Engineer: The target is a secretion system C-terminal sorting domain-containing protein from bacteria, possibly one domain of a longer chain. The binder is a nanobody, numbered sequentially along its chain.

Target sequence: MPSLFKSGQNYPNPFNPSTKIQYRIPNSGYVTLKIYDVLGEEVAALVNKEQAPGTYEINFNASNLTSGIYFYQLKSGNNIQVKKMMLLK

Starting binder sequence: EVQLVESGGGLVQPGGSLRLSCAASGRTDGTYELGWFRQAPGKGRELVASIDRSDGDPYYPDSVEGRFTISRDNAKRMVYLQMNSLRAEDTAVYYCAALGISREEDLKWYWGQGTQVTVSS

In silico complex, binder last:
């Protein structure tokens, strides 16, 4: 991953039921931020749009999800980053 | 794409131990998480251990916490699952898995063929 890419670990982690994900987009482009469950099924899409360069923060509320691990994938141009987060209700 | 081959399954008595091994080959540079899943007859596949490729942080569900340990040897491209204090309900096919990115750029688990673990008197 590029050293300029600042994909923050979600905070708090573990979380219940809300957490924040901070990320940085270095170039304009189409950005997706998707949440997947432990089996690899997409359960949410928090970002799915064109974004300008900058630092962003997204709140994620998992009230309707069960406790366990989840993954989020940030895609911005050619950059893909995946992080693990833990929901403890 | 990554390829995974499990070994070490077998028949064991309750209270016994087994160590599963998983050899990873192919494109391992695109994986984010390694794990072990299991599937008992008539049930869905469930995670029993995972480990982050970058920092090695493990996760265990409550059903196996304290009994199972995931580990890896990056030099040998191996992932292990040490299973202690085995119970009949641990009987299942165990799968090594690697989390990567599909051609459609979605997250996807890549699975081994599985190894049978049977806990029985």
């Amino acid at each position: 991953m590029p050293s300029l890419f600042k994909s923050g670990q979600n905070y708090p982690n573990p979380f219940n039921p809300s957490t924040k994900i901070q990320y940085r987009i270095p170039n304009s482009g189409y950005v997706t931020l998707k949440i997947y469950d432990v089996l690899g099924e997409e359960v949410a899409a928090l970002v799915n749009k064109e974004q300008a360069p900058g630092t962003y923060e997204i709140n994620f509320n998992a009230s309707n999800l069960t406790s366990g691990i989840y993954f989020y994938q940030l895609k911005s141009g050619n950059n893909i980053q995946v992080k693990k987060m833990m929901l403890l209700k | 794409e990554v390829q995974l081959v499990e070994s070490g399954g077998g028949l064991v008595q309750p209270g016994g131990s087994l160590r599963l091994s998983c050899a990873a080959s192919g494109r391992t540079d695109g994986t984010y998480e390694l794990g072990w899943f299991r599937q008992a007859p008539g049930k869905g596949r469930e995670l029993v251990a995972s480990i982050d490729r970058s920092d090695g942080d493990p996760y265990y569900p409550d059903s196996v916490e304290g009994r199972f340990t995931i580990s890896r040897d990056n030099a040998k491209r191996m992932v292990y699952l040490q299973m202690n204090s085995l119970r009949a309900e641990d009987t299942a096919v165990y799968y090594c898995a690697a989390l990567g990115i599909s051609r459609e750029e979605d997250l996807k688990w890549y699975w081994g063929q599985g190894t049978q673990v049977t806990v029985s008197s």

Which part of the target does the binder sit on?

Analyst: Mostly a strand surface: Tyr36, Gly68, Ile69, Phe71, Gln73, Lys75, Ile80, Val82, Lys84 and Met86, with a loop at Val38, Leu39 and Gly40 beside it. It is largely greasy, with lysines around it. Both the structures and the outcomes we discuss are computed, not measured, so whether any of these designs binds is unknown.

Engineer: And how does the starting binder meet it?

Analyst: In the model, CDR1 offers Tyr32 and Glu33, CDR2 offers Asp57 and Tyr59, and CDR3 offers Leu99, Ile101, Glu105, Asp106, Leu107 and Trp109. Framework residues Phe37 and Leu47 lean on the target's loop. This binder is the first template; an edit is carried forward only if it is predicted to improve on the template.

Engineer: The first trial is Asp106→Asn + Leu107→Glu, both in CDR3. Asp106 forms a salt bridge with target Lys34 and a hydrogen bond to Tyr36; Leu107 packs against Tyr36, Phe71 and Val82. Is the pair a gain-of-affinity substitution?

Analyst: No, predicted affinity drops sharply, and the template stands. The model can't place the new side chains reliably, so there are no new contacts to read. A likely reason is that Glu107 brings a charge to a greasy patch, though the pair can't be separated here.

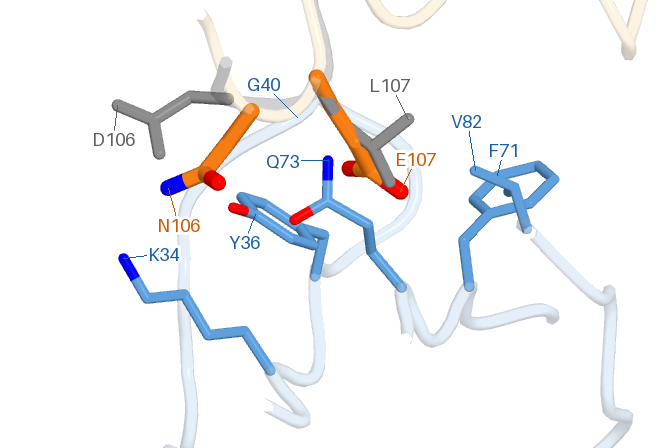
Asp106→Asn + Leu107→Glu laid onto the earlier design's pose, old side chains gray, new ones orange, and target residues including Tyr36, Phe71 and Val82 blue. In every panel, a dashed line is a polar contact in that particular model; the text follows the consensus of the predictions, so the two can differ.

Engineer: Next, Leu99→Lys + Asp106→Ser. In the template, Leu99 of CDR3 rests on target Phe71, and Asp106 has its contacts with Lys34 and Tyr36. I'm tempted to drop this pair from the panel. Would that mean missing a better binder?

Analyst: No, drop it; binding is predicted to fall a long way. The template is unchanged, and neither new residue has a dependable position. Lysine's charge probably suits Phe71 less well than leucine did, but the serine changed at the same time, so the blame can't be assigned.

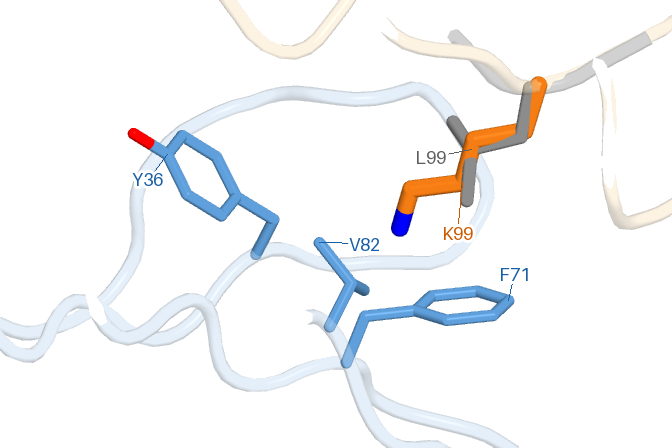
Leu99→Lys, with target residues Tyr36, Phe71 and Val82.

Engineer: Now Asp106→Asn by itself, with the same starting contacts to Lys34 and Tyr36. I was wondering whether you might tell me if it makes this a weaker binder of the target.

Analyst: Not weaker, just equivalent, by prediction; the template stays as it is. Asn106 keeps the hydrogen bond to Tyr36 and, being uncharged, gives up the salt bridge with Lys34. That salt bridge therefore seems to add little. It also suggests that Leu107→Glu did most of the harm in the first trial.

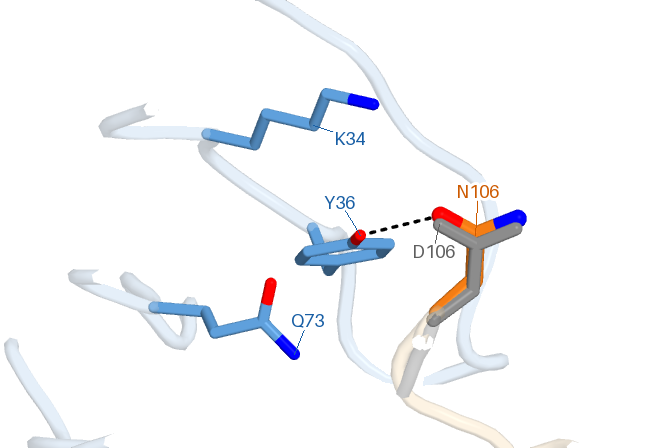
Asp106→Asn, with target residues Lys34, Tyr36 and Gln73.

Engineer: The next trial is Asp52→Met + Leu107→Trp. Asp52, in CDR2, only grazes target Lys84, while Leu107 packs against Tyr36, Phe71 and Val82. Does the pair bring about stronger binding than that of the template?

Analyst: No, binding is predicted to weaken severely, so the template holds. The model settles on no clear position for either residue. Tryptophan is much larger than leucine and may not fit the same space, but the methionine could also contribute.

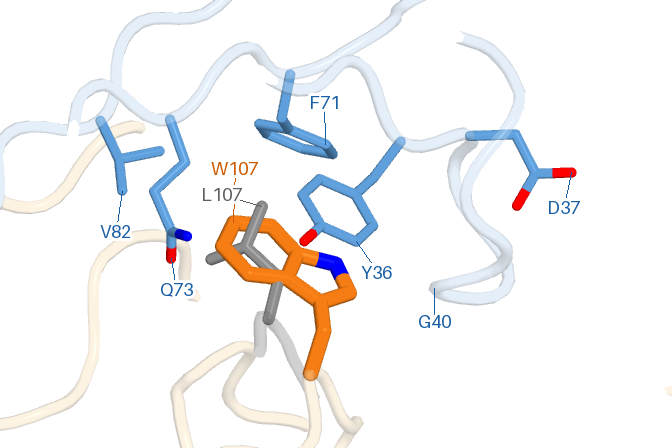
Leu107→Trp, with target residues including Tyr36, Phe71, Gln73 and Val82.

Engineer: Take Tyr59→Gly + Glu105→Ile. Tyr59 of CDR2 packs on target Ile69 and Met86. Glu105 of CDR3 has a salt bridge with Lys75, packs against it too, and makes a hydrogen bond to Gln73 through its backbone. Enhancing, neutral or detrimental?

Analyst: Detrimental, and strongly so, in the predictions; the template remains. New contacts can't be read with any confidence. Each edit removes something: glycine has no side chain to cover Ile69 and Met86, and isoleucine has no charge for Lys75. Which loss matters more is open.

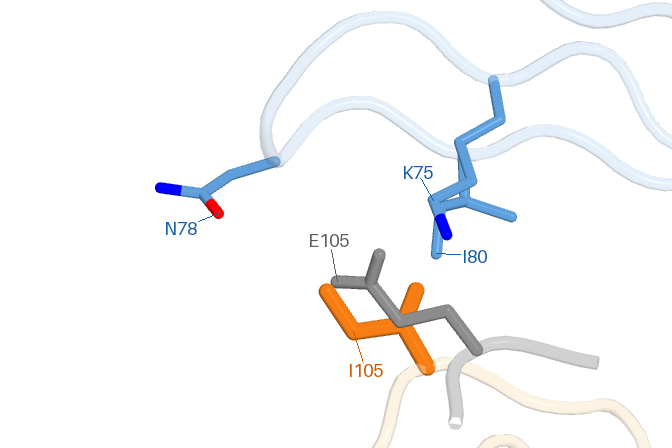
Glu105→Ile, with target residues Lys75, Asn78 and Ile80.

Engineer: Trp109→Ile is a single edit in CDR3. The tryptophan side chain hydrogen-bonds to the backbone of target Val38 and packs on Leu39 and Phe71. Describe the change in predicted affinity.

Analyst: Predicted affinity falls steeply, and the template is kept. The isoleucine has no reliable placement. It is greasy too, but smaller, not aromatic and unable to hydrogen-bond through its side chain, so it probably can't replace what tryptophan does.

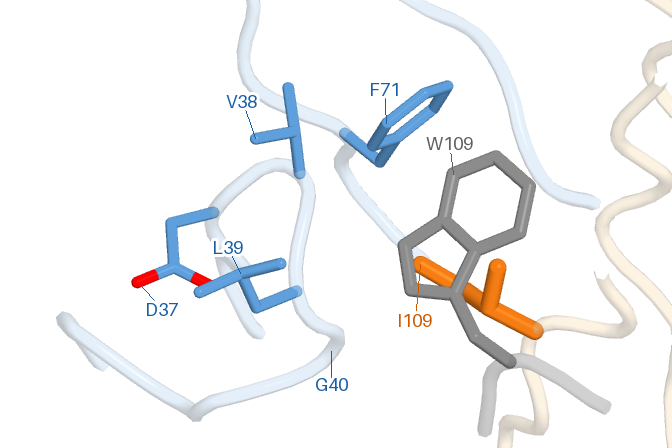
Trp109→Ile, with target residues Val38, Leu39, Gly40 and Phe71 among those drawn.

Engineer: Back to position 107, with Leu107→Tyr alone. The leucine sits against target Tyr36, Phe71 and Val82. Is this a gain-of-affinity substitution?

Analyst: No, it is predicted to reduce affinity greatly. The template keeps its leucine, and the tyrosine's contacts can't be trusted. Tyrosine is bulkier and carries a polar hydroxyl, so a poor fit is the likely explanation.

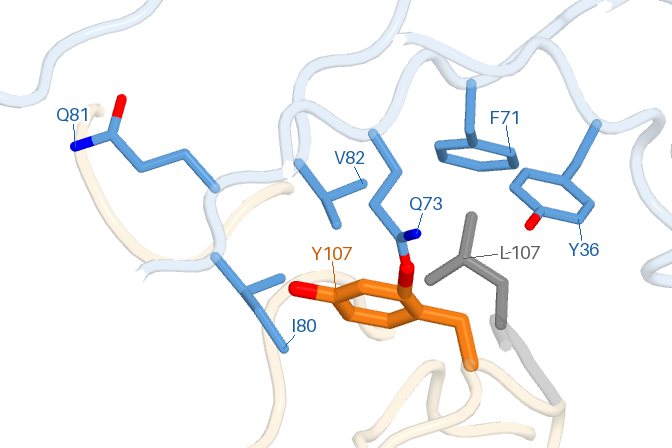
Leu107→Tyr, with target residues including Tyr36, Phe71, Ile80 and Val82.

Engineer: Now Tyr59→Trp + Asp106→Trp. Tyr59 covers target Ile69 and Met86; Asp106 reaches Lys34 and Tyr36. I'm inclined to leave this pair out of the panel. Would we miss a better binder?

Analyst: No, leave it out; binding is expected to decline, though less drastically than in the previous trial. The template is unchanged. The model commits to no pose for either tryptophan. Two larger rings may crowd the interface, but nothing here tells us which one costs more.

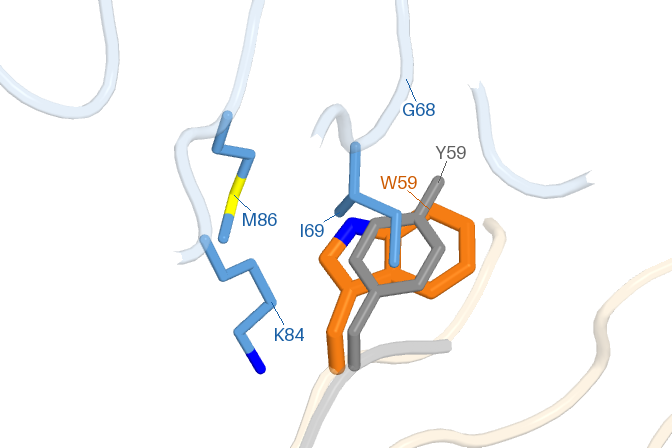
Tyr59→Trp, with target residues Gly68, Ile69, Lys84 and Met86.

Engineer: Leu107→Lys is next, again replacing the leucine that packs on target Tyr36, Phe71 and Val82. Could you tell me whether it makes this a weaker binder?

Analyst: Yes, a much weaker binder, according to the predictions, and the template stays put. No dependable contacts emerge for the lysine. A positive charge probably sits badly among these largely greasy neighbors.

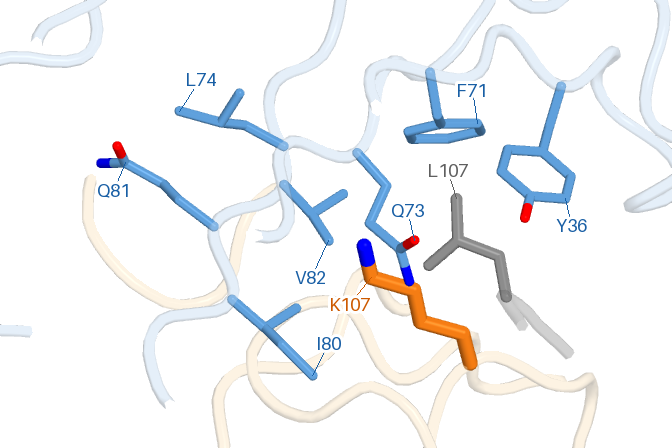
Leu107→Lys laid onto the earlier design's pose, with target residues including Tyr36, Phe71 and Val82.

Engineer: Over to CDR2 for Pro58→Thr. The proline makes no steady contact with the target. Does the edit bring about stronger binding than the template's?

Analyst: Yes, stronger binding is predicted, a plain improvement, so Thr58 joins the template. Thr58 itself only grazes target Lys84, but the neighboring Asp57 gains a salt bridge with that lysine. Threonine lacks proline's rigid ring, which may let Asp57 settle better.

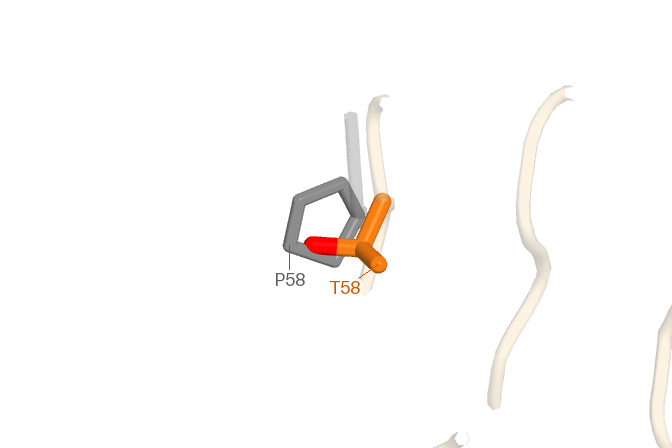
Pro58→Thr, with no target residue close enough to be drawn.

Engineer: On that updated template, consider Ile101→Val in CDR3. The isoleucine packs on target Ile80. How would you classify the effect: enhancing, neutral or detrimental?

Analyst: Neutral, by prediction, so the template keeps Ile101. Val101 still packs on Ile80, and Leu107 now also touches Gln73. Valine is only slightly smaller and just as greasy, which probably explains the small effect.

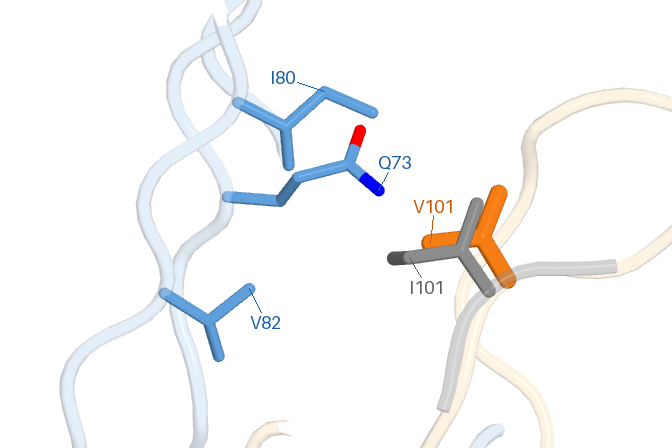
Ile101→Val, with target residues Gln73, Ile80 and Val82.

Engineer: Asp52→Ser returns to CDR2, where the aspartate lies at the edge of contact with target Lys84. What happens to predicted affinity?

Analyst: Predicted affinity rises, again a plain gain, and Ser52 is carried forward alongside Thr58. Yet the serine also just grazes Lys84, and no other contact changes. The contacts don't explain this gain.

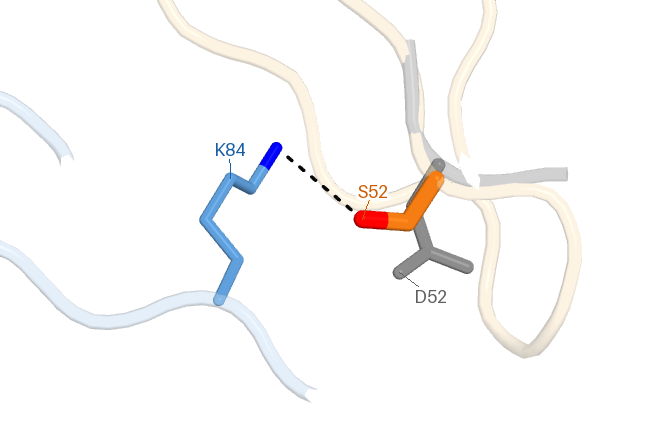
Asp52→Ser, with target residue Lys84.

Engineer: With both edits in the template, try Ile101→Tyr. The isoleucine still packs on target Ile80. Is a tyrosine here a gain-of-affinity substitution?

Analyst: No, it is predicted to reduce affinity, and the template keeps isoleucine. Tyr101 does pack on Ile80, and so now does binder Tyr32. But Glu105 loses its backbone hydrogen bond to Gln73, and Asp106 loses its salt bridge with Lys34. The larger side chain probably disturbs its neighbors in CDR3.

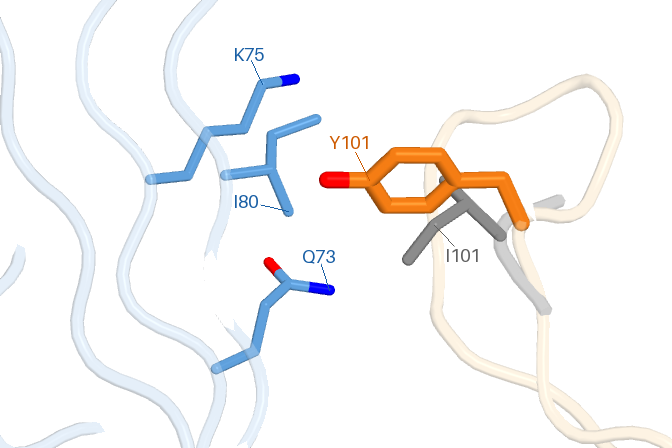
Ile101→Tyr, with target residues Gln73, Lys75 and Ile80.

Engineer: Glu33→Tyr + Leu107→Val spans CDR1 and CDR3. Glu33 has a salt bridge with target Lys84 and packs on it and on Phe71; Leu107 covers Tyr36, Phe71 and Val82. If I drop the pair, do I lose a better binder?

Analyst: No, drop it; a large decline in binding is predicted. The template is unchanged, and neither replacement is placed with confidence. Tyrosine can't supply glutamate's negative charge to Lys84, and valine is smaller than leucine. Either could be responsible.

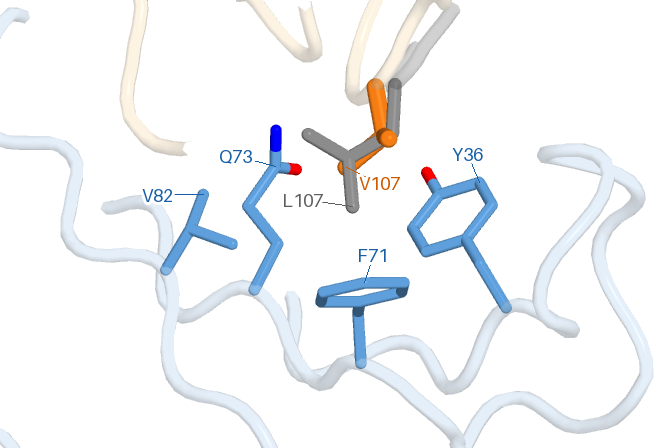
Leu107→Val, with target residues Tyr36, Phe71, Gln73 and Val82.

Engineer: Then Glu33→Asn alone, giving up the same glutamate that meets target Lys84 and Phe71. Does that make the binder weaker?

Analyst: Yes, far weaker in the predictions, so Glu33 stays in the template. The asparagine's position is too uncertain to interpret. It is polar but uncharged, so the lost attraction to Lys84 is the likeliest cause.

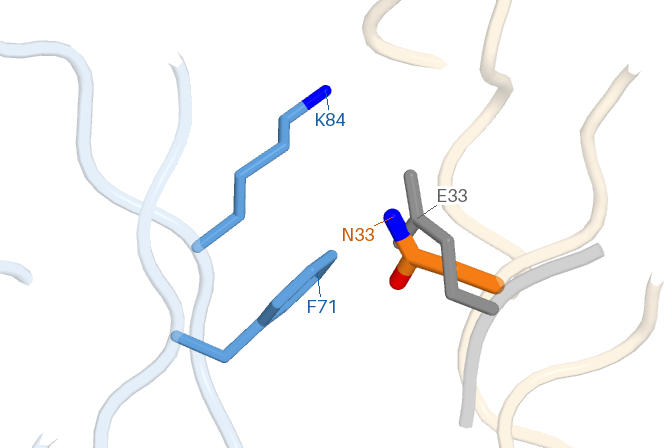
Glu33→Asn, with target residues Phe71 and Lys84.

Engineer: Asp57→Leu + Leu99→Ile comes next. Asp57 now holds target Lys84 by both a salt bridge and a backbone hydrogen bond, and Leu99 packs on Phe71. Is stronger binding than the template's expected?

Analyst: No, binding is predicted to weaken greatly, and the template holds. Leu57 merely brushes Lys84, while Ile99 still packs on Phe71. Elsewhere, Glu105 loses its bonds to Gln73 and Lys75, and Asp106 switches its salt bridge from Lys34 to Lys75. Leucine has no charge to offer Lys84, a plausible cause, but the two edits aren't separated.

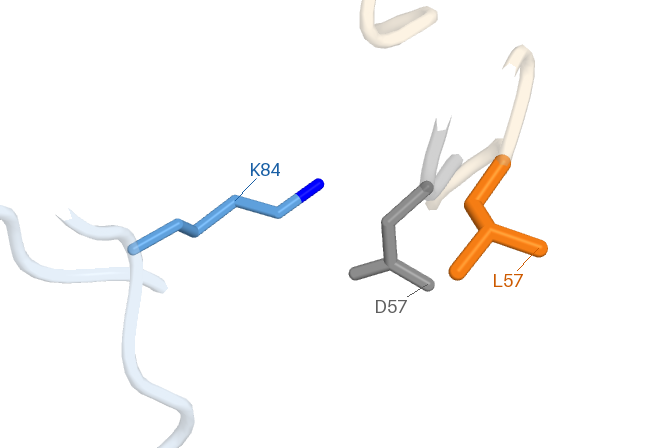
Asp57→Leu, with target residue Lys84.

Engineer: Tyr32→Phe in CDR1 removes just a hydroxyl. The tyrosine packs on target Val82. Enhancing, neutral or detrimental?

Analyst: Detrimental, by prediction, so Tyr32 remains in the template. Phe32 still packs on Val82, but Asp106 loses its salt bridge with Lys34. Losing that salt bridge cost nothing noticeable in the Asp106→Asn trial, so the contacts don't really explain this decline.

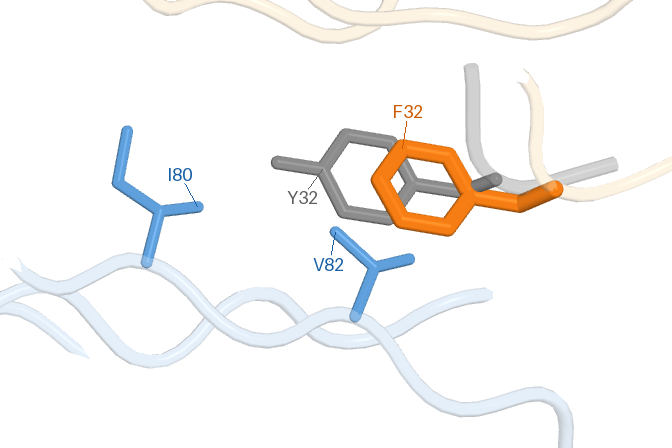
Tyr32→Phe, with target residues Ile80 and Val82.

Engineer: Leu107→Glu now gets a trial without a partner. The leucine again packs on target Tyr36, Phe71 and Val82. Describe the change in predicted affinity.

Analyst: Predicted affinity falls heavily, and the template is retained. The glutamate has no trustworthy pose. The edit is costly on its own, probably because a negative charge is a poor match for this greasy patch.

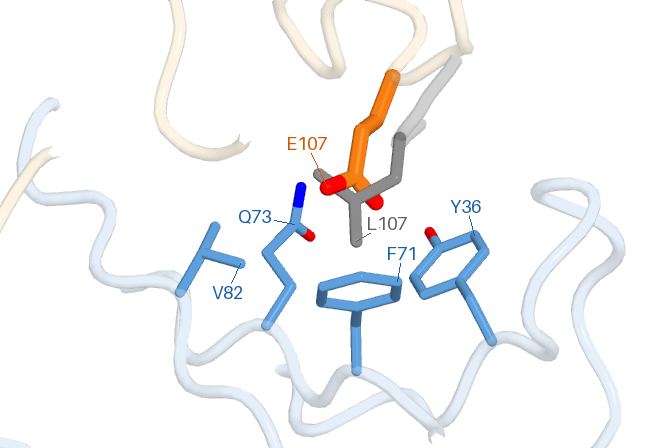
Leu107→Glu laid onto the earlier design's pose, with target residues Tyr36, Phe71, Gln73 and Val82.

Engineer: Consider Ile101→Asn + Asp106→Arg. Ile101 packs on target Ile80. Asp106 bonds with Lys34 and Tyr36, but also lies close to Glu42, which has the same charge. Is this pair a gain-of-affinity substitution?

Analyst: Yes, affinity is predicted to improve plainly, and both edits enter the template. Asn101 still packs on Ile80 and adds a hydrogen bond to Gln73. Arg106 only skims Tyr36 and Gln73, but the like charge near Glu42 is gone. Either change may help; the pair can't be split.

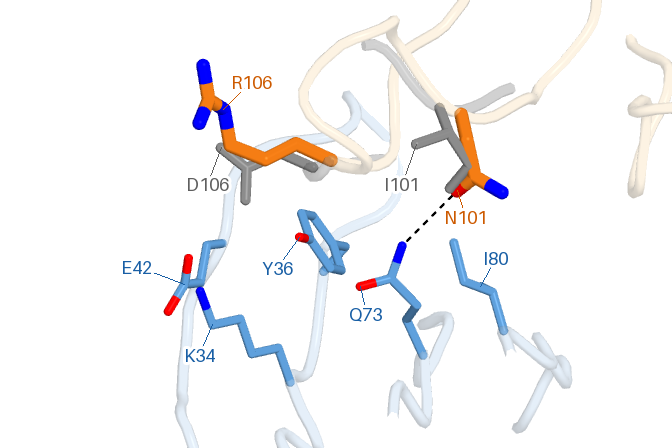
Ile101→Asn + Asp106→Arg, with target residues Lys34, Tyr36, Glu42, Gln73 and Ile80.

Engineer: That completes the trials. Which design is best overall?

Analyst: The current template, with Asp52→Ser, Pro58→Thr, Ile101→Asn and Asp106→Arg. It is predicted to bind far better than the starting binder, though its modelled interface is only moderately confident. In it, Ser52 hydrogen-bonds to target Lys84.

Final binder sequence: EVQLVESGGGLVQPGGSLRLSCAASGRTDGTYELGWFRQAPGKGRELVASISRSDGDTYYPDSVEGRFTISRDNAKRMVYLQMNSLRAEDTAVYYCAALGNSREERLKWYWGQGTQVTVSS

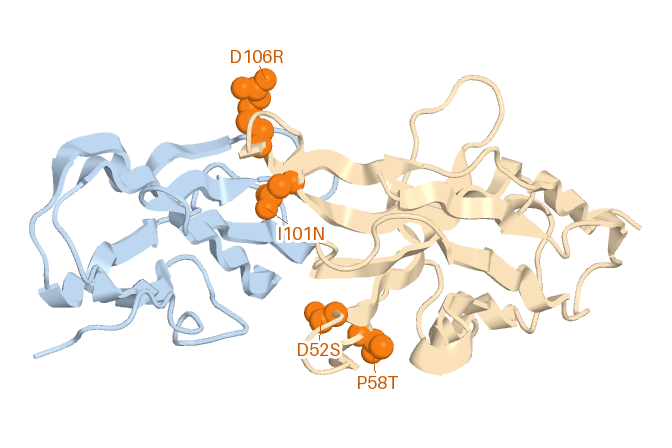
The whole final complex, target pale blue and binder pale orange, with the side chains that differ from the start as orange spheres.

Engineer: So what does this target want from a binder?

Analyst: The predictions favor a greasy center with charges placed to meet the lysines. At 107, keep leucine against Tyr36, Phe71 and Val82: tyrosine, lysine and glutamate each fail alone, while tryptophan and valine were tried only with partners. At 109, keep tryptophan for Val38, Leu39 and Phe71. At 33, keep the negative charge facing Lys84.

Engineer: And the positions with less certain evidence?

Analyst: Tyr32 is worth keeping, although the contacts don't show why. Asp57, Tyr59, Leu99 and Glu105 look useful from their contacts, but were changed only in pairs, so their separate worth is unproven. Phe37 and Leu47 touch the loop and were never varied.

Engineer: Where is there room to change?

Analyst: Position 101 accepts valine and, alongside Arg106, asparagine, but not the bulk of tyrosine. Position 106 accepts asparagine, and arginine alongside Asn101. Serine at 52 and threonine at 58 are each favored on their own. Above all, avoid putting a charge at 107, removing the one at 33, or shrinking Trp109 to isoleucine.